Q: A tyrosine on one helix of the target, a nucleotidyltransferase from the Terrabacteria group, lies against the CDR2 loop of a nanobody.

The target is: MEEKQLRQILRALREELNTALGEECVENIILYGSRARGDARDDSDIDVLIVLRNNFKYGAMLKKTSRVVAKLSLENDVVISRAFATRQQYEQSKIPFLMNVRREGIAV

The starting nanobody is: QVQLVETGGGLVQAGGSLRLSCATSGFTFSRKSLGWYRQAPGKERELVASIDVLGNTDYADSVKGRFTISRDNAKNTISLEMNSLKPDDTAVYYCNIHGSRGGIRGNWGQGTQVTVSS

The predicted pose of the binder on its target:
Amino acid sequence: MEEKQLRQILRALREELNTALGEECVENIILYGSRARGDARDDSDIDVLIVLRNNFKYGAMLKKTSRVVAKLSLENDVVISRAFATRQQYEQSKIPFLMNVRREGIAV
Amino acid sequence: QVQLVETGGGLVQAGGSLRLSCATSGFTFSRKSLGWYRQAPGKERELVASIDVLGNTDYADSVKGRFTISRDNAKNTISLEMNSLKPDDTAVYYCNIHGSRGGIRGNWGQGTQVTVSS
């Protein structure tokens, strides 16, 4: 996957997620994993962390984001994987996953 | 290559319990959301439980309150504890990376058969 295509997918994802969730709910969207590190293969996932301003119900977030993620994945023949954290978790958690995302992630 | 090995299935009476396990390799386990799926004869494969990298869980309505998904990042495994089993839970159970299009690159394990007799 070329860098230009990745940027186009991420831009579309940001715009459609902000619409689906509301901009007042979304603090940030962070690309992580191999595509953020620069060591992705062409068939690597696009991994994103959706940082929410407030507490959330995971099932509700999955439902609200499923159409956008499925649409962009199908249109671009990619796999988009999403995870959710509160702003507080993202900024303060000592969980190794979130420490790695803070170190290596790229704001979308 | 992604590898997924499901174990723990079997024949159980209605009301009984089983615990499924999934051993994984070929990807960075701690960075992926994972799910348990099932497929009954003549039906499409369906997601029954998912768990994200932070341990958030979600369940299909048909299994909510009866099934529990968990993950062990040290062992690269996920588990499904199934309680109060019903004949309708009869299916082959599979684990996979949970994403927009199901399993990555079409890689599915052989699954593990769960049969619930009345």

How should I read swaps in this binder?

A: All structures and outcomes here are computed, and none has been checked by experiment. Each step is compared with the best design so far. Numbering runs sequentially along each chain, without an antibody scheme.

Q: What does Ile104→Thr in CDR3 do?

A: Ile104 has no steady contact with the target, and predicted affinity is about unchanged. Threonine grazes target Val79, while the binder loses a Ser100 hydrogen bond to target Ile80 and Arg101's contact with target Ser73. The starting design stays.

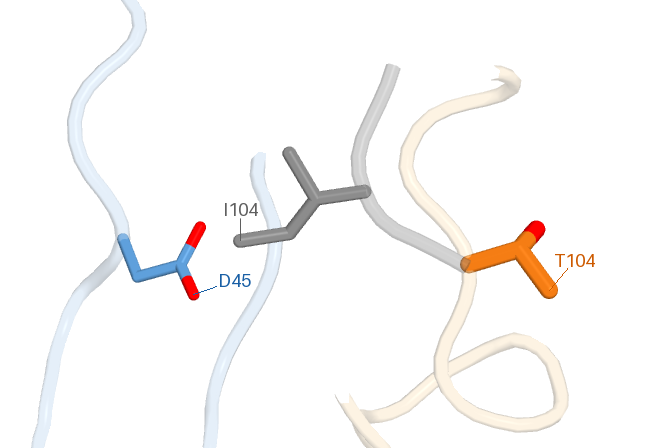
Ile104→Thr near target Asp45, with the old side chain gray, the new one orange and target residues blue. Throughout, dashed lines are the polar contacts of just the one model drawn; the text goes by what most predictions agree on, which may be fewer bonds.

Q: And Arg105→Tyr, next door?

A: Arg105 only brushes target Asp45. Predicted affinity stays about level. Tyrosine hydrogen-bonds to Asp45, apparently for little net gain, and is not kept.

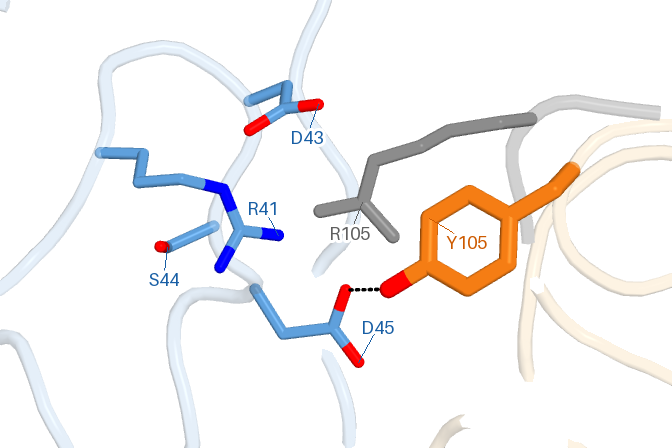
Arg105→Tyr with target Arg41, Asp43, Ser44 and Asp45.

Q: What about Ser30→Ala + Asp52→Tyr + Asn56→Met + Ser100→Asp?

A: Ser30 in CDR1 skims target Phe97, and Asp52 and Asn56 in CDR2 lean on the helix tyrosine, target Tyr58. Ser100 touches target Val69 and hydrogen-bonds to target Ser73 and the Ile80 backbone. Predicted affinity is much lower. The binder cannot be placed reliably, and no single swap can be blamed.

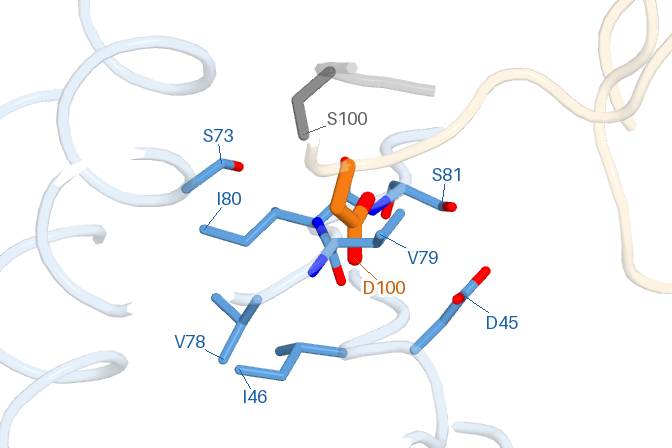
Ser100→Asp, overlaid on the earlier pose, with target Ser73, Val79 and Ile80.

Q: How does Asn56→Ser fare alone?

A: This shortens a side chain resting on target Tyr58, and predicted affinity is lower. The binding arrangement is uncertain, but serine may be too short to reach the ring.

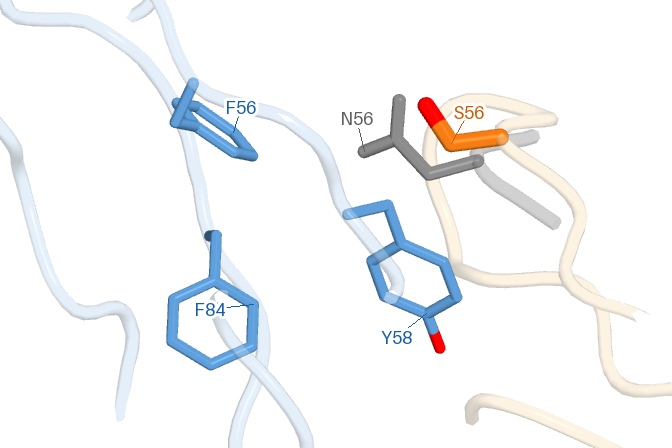
Asn56→Ser with target Phe56, Tyr58 and Phe84.

Q: And Asp52→Met?

A: Asp52 also lies against target Tyr58. With methionine, predicted affinity is far lower. No dependable pose emerges; perhaps this position needs a polar tip.

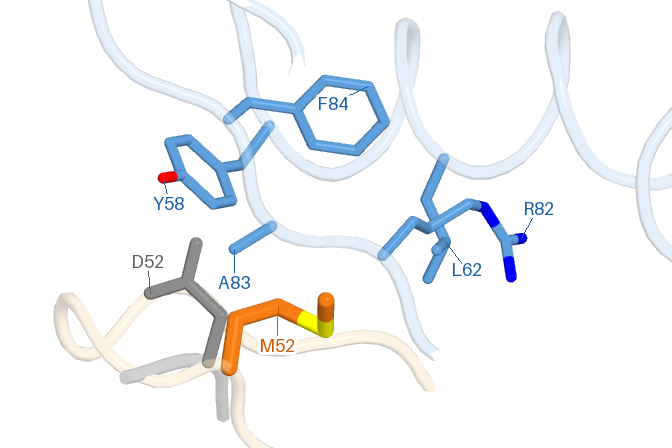
Asp52→Met with target Tyr58, Leu62 and Phe84.

Q: What happens with Val53→Ser?

A: Val53, in CDR2, sits against target Phe97. The swap lowers predicted affinity. Serine's contacts are unresolved, though a small polar group probably suits an aromatic face less than valine does.

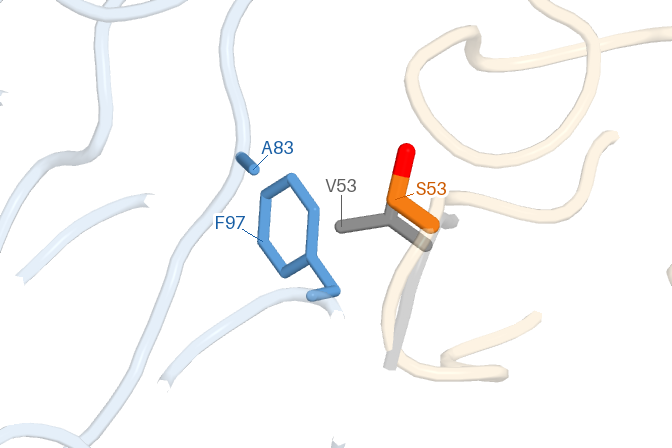
Val53→Ser with target Ala83 and Phe97.

Q: What about Asp52→Gln?

A: Again the aspartate against target Tyr58 is replaced. Predicted affinity is much higher, and this becomes the best design so far. Glutamine keeps the Tyr58 contact and hydrogen-bonds to the backbone of target Phe84. Its amide can donate a hydrogen bond, unlike the side chains of aspartate or methionine, which likely explains the difference.

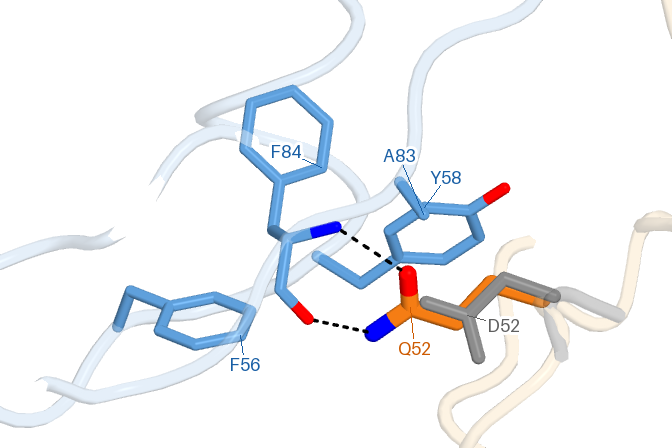
Asp52→Gln with target Tyr58, Ala83 and Phe84.

Q: What comes of Ser30→Trp + Arg31→Leu + Gln52→Asp + His98→Leu?

A: Ser30 grazes target Phe97. Arg31 rests on that ring and forms a salt bridge with target Glu104, Gln52 holds target Tyr58 and Phe84, and His98 in CDR3 meets target Leu62. Together the swaps give much lower predicted affinity.

Trp30 covers target Pro96, Phe97 and Asn100, Leu31 keeps Phe97, and Leu98 makes a backbone hydrogen bond to target Ser81. Losing the salt bridge and the Phe84 bond may outweigh these contacts, but the effects are not separated.

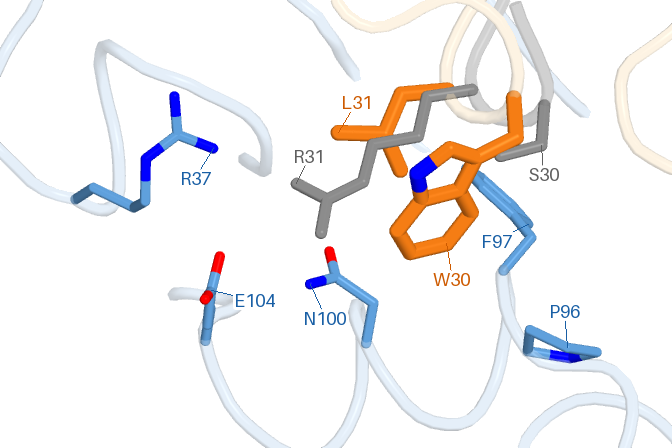
Ser30→Trp + Arg31→Leu with target Pro96, Phe97, Asn100 and Glu104.

Q: And Ser33→Gly + Val53→Glu + Leu54→Arg + Asn56→Ser?

A: Ser33 lightly touches target Tyr58 and Arg82, and Asn56 leans on Tyr58. Val53 and Leu54 share target Phe97, with Leu54 also reaching target Ala85 and Leu98. Predicted affinity is far lower, with no trustworthy pose. Charges on a hydrophobic patch are a plausible cause, though the other swaps may contribute.

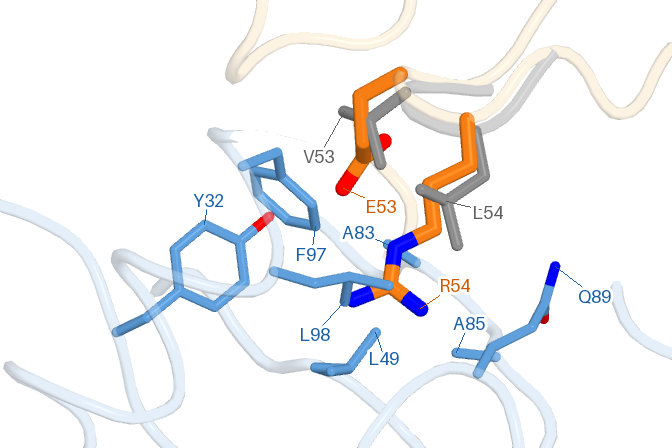
Val53→Glu + Leu54→Arg, overlaid on the earlier pose, with target Ala85, Phe97 and Leu98.

Q: What does Ser100→Leu do?

A: Ser100 nestles against target Val69 and Ile80, hydrogen-bonding to target Ser73 and pairing backbones with Ile80. Leucine gives lower predicted affinity. It merely brushes target Val79, and binder His98 loses target Leu62. A bulky side chain without a hydroxyl probably keeps CDR3 from lying along this strand.

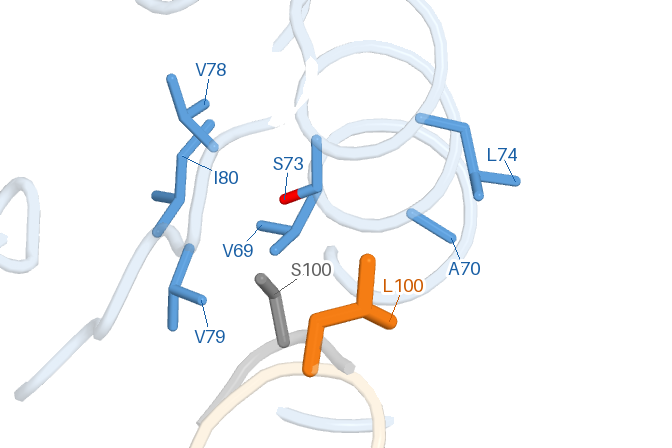
Ser100→Leu with target Val69, Ser73, Val79 and Ile80.

Q: How about Leu54→Glu?

A: Leu54 sits among target Ala85, Phe97 and Leu98. Predicted affinity comes out much lower. The new placement is unclear, but burying a carboxylate among nonpolar groups is likely costly.

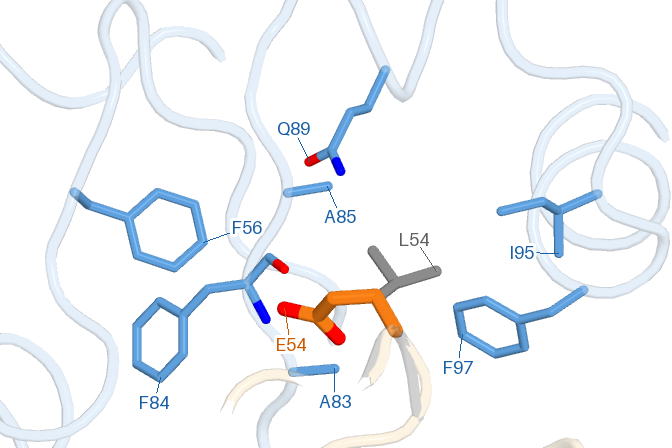
Leu54→Glu, overlaid on the earlier pose, with target Ala85, Gln89 and Phe97.

Q: And Lys32→Arg in CDR1?

A: Lys32 forms salt bridges with target Asp45 and Asp47. The swap leaves predicted affinity far lower. Arginine keeps those bridges and presses against Asp45, while binder Arg105 loses a hydrogen bond to the backbone of target Asp77. The contacts do not explain so large a drop.

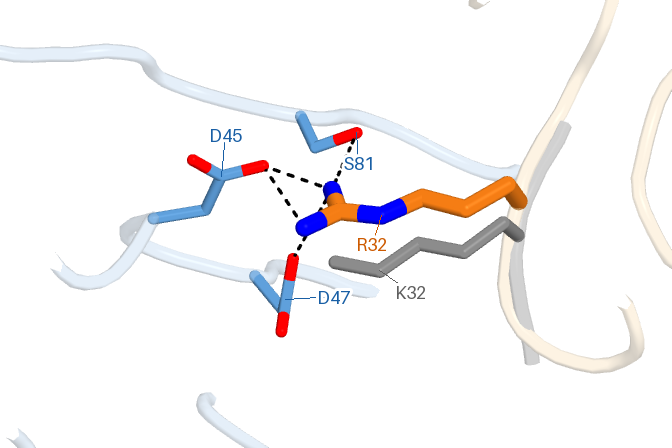
Lys32→Arg with target Asp45, Asp47 and Ser81.

Q: What follows from Asn56→Ile?

A: Asn56 rests on target Tyr58. With isoleucine, predicted affinity is much lower. The binder shifts, bringing Ile56 onto target Ala85 and Leu98. Binder Arg31 leaves target Phe97 and Glu104 for target Asp47, which loses its bridge to binder Lys32. The hydrophobic side chain may draw the binder into a poorer arrangement, despite new packing by its Ser50 and Gln52.

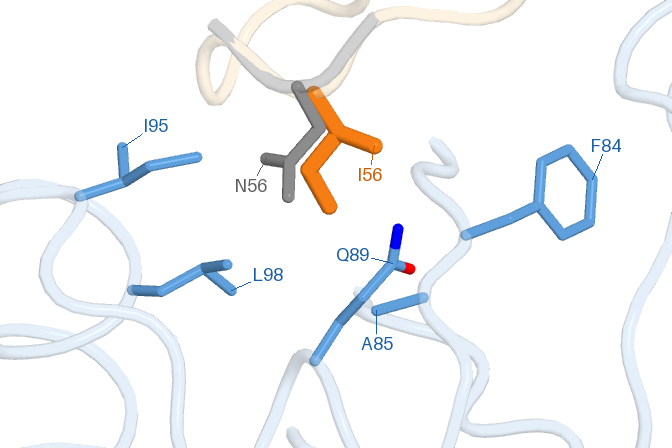
Asn56→Ile, with the old binder overlaid on the new pose, near target Phe84, Ala85 and Leu98.

Q: What does His98→Leu do by itself?

A: His98 contacts target Leu62, and this replacement lowers predicted affinity. Leu98 makes a backbone hydrogen bond to target Ser81, but binder Arg31, Ser100 and Arg101 lose packing on target Phe97, Ile80 and Ser73, respectively. That wider loosening may be the cost.

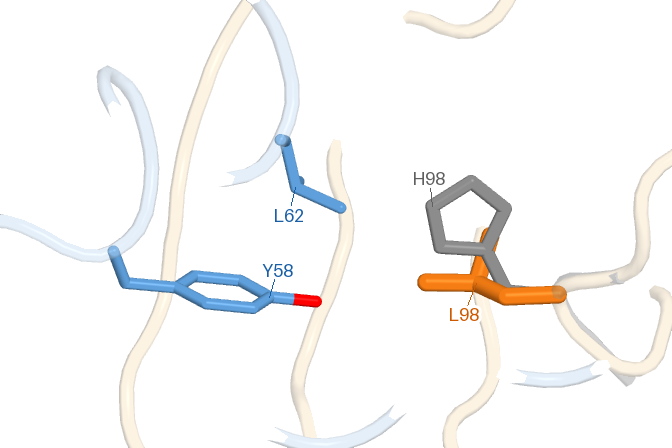
His98→Leu with target Tyr58 and Leu62.

Q: And Arg31→Tyr?

A: Arg31 touches target Phe97 and pairs with target Glu104, but lies near the like charge of target Arg37. Predicted affinity is higher, so Tyr31 joins Gln52 in the best design so far. Tyrosine lies against target Tyr32, Gly33 and Phe97, with a backbone hydrogen bond to Tyr32 and a hydrogen bond to target Asn100. Broader packing and relief from repulsion seem to repay the lost salt bridge.

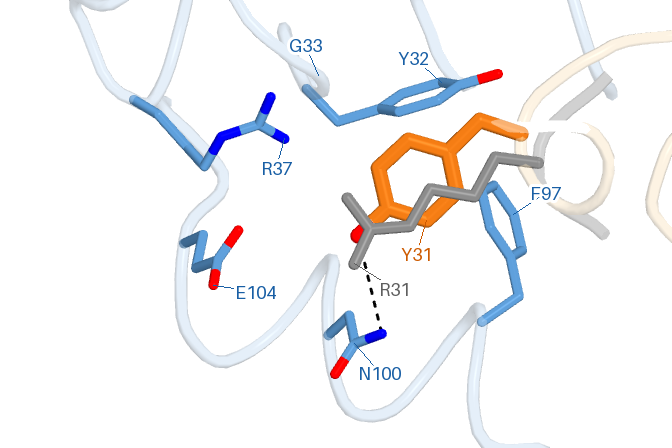
Arg31→Tyr with target Tyr32, Gly33, Arg37, Phe97 and Asn100.

Q: What about Val53→Pro + His98→Asp + Gly99→Ala + Arg101→Gln?

A: Val53 meets target Phe97, His98 meets target Leu62, and Gly99 skims the target strand from Val79 to Ser81. Arg101 touches target Ser73 and pairs with target Asp77. The combination has higher predicted affinity, and all four swaps carry forward.

Pro53 fits against target Ala83 and Phe97, and Ala99 against target Ser81. Gln101 hydrogen-bonds to the backbone of target Val78, while Asp98 only grazes target Tyr58 and Leu62. Binder Tyr31 moves its hydrogen bond from target Asn100 to Glu104 and rests on both. A closer fit may be responsible, but no individual swap can be credited.

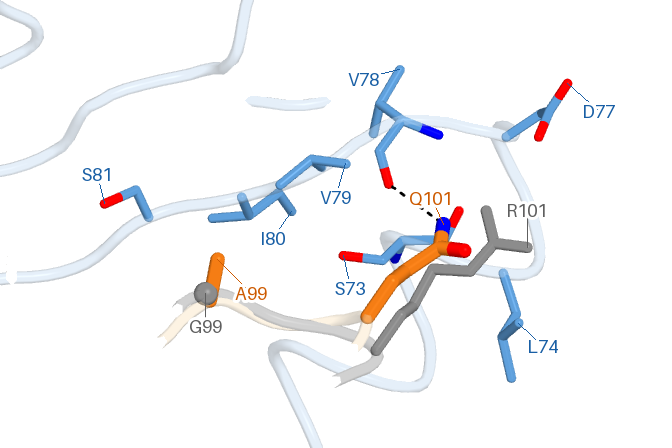
Gly99→Ala + Arg101→Gln with target Ser73, Asp77, Val78 and Ser81.

Q: How does Ser33→Tyr fare?

A: Ser33 now hydrogen-bonds to the backbone of target Arg82. Predicted affinity is much lower with tyrosine. The ring reaches target Tyr58 and Leu62, but the Arg82 bond goes, as does binder Ser50's bond to Tyr58. Binder Gln52 and Tyr31 also lose packing on target Phe84 and Glu104, suggesting that the ring crowds the interface.

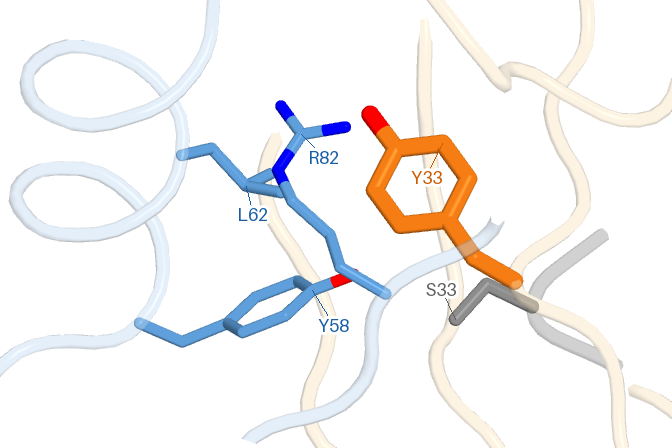
Ser33→Tyr with target Tyr58, Leu62 and Arg82.

Q: Which design is best overall?

A: The one carrying Arg31→Tyr + Asp52→Gln + Val53→Pro + His98→Asp + Gly99→Ala + Arg101→Gln. Its predicted affinity is much higher than the starting design's, and its interface is modelled with confidence.

Its sequence is: QVQLVETGGGLVQAGGSLRLSCATSGFTFSYKSLGWYRQAPGKERELVASIQPLGNTDYADSVKGRFTISRDNAKNTISLEMNSLKPDDTAVYYCNIDASQGGIRGNWGQGTQVTVSS

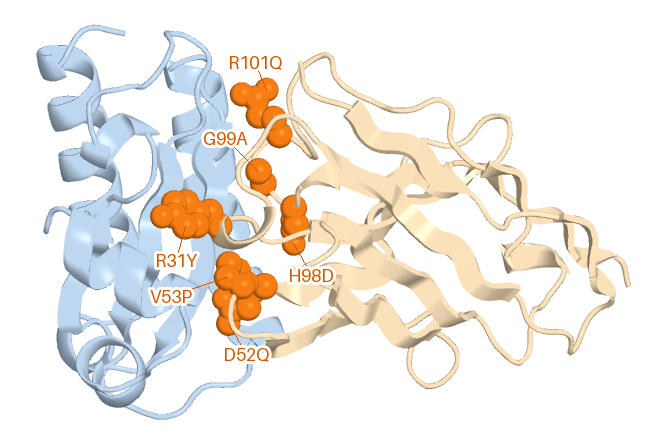
The final complex, with the target pale blue, the binder pale orange and side chains that differ from the start as orange spheres.

Q: So what does this target want from a binder?

A: In CDR1, the predictions favor tyrosine at 31 against target Tyr32 and Phe97, lysine at 32 for target Asp45 and Asp47, and a small serine at 33. In CDR2, they favor glutamine at 52 to bond with the backbone of target Phe84, asparagine at 56 beside target Tyr58, and nonpolar residues at 53 and 54 around target Phe97. In CDR3, they favor serine at 100 along the target's Ile80 strand. Binder Pro53, Asp98, Ala99 and Gln101 are supported only as a set.

The predictions weigh against bulk at 33 or 100, serine at 53, charge at 54, and giving up the amides at 52 or 56. Even arginine for lysine at 32 is disfavored, although it keeps the charge.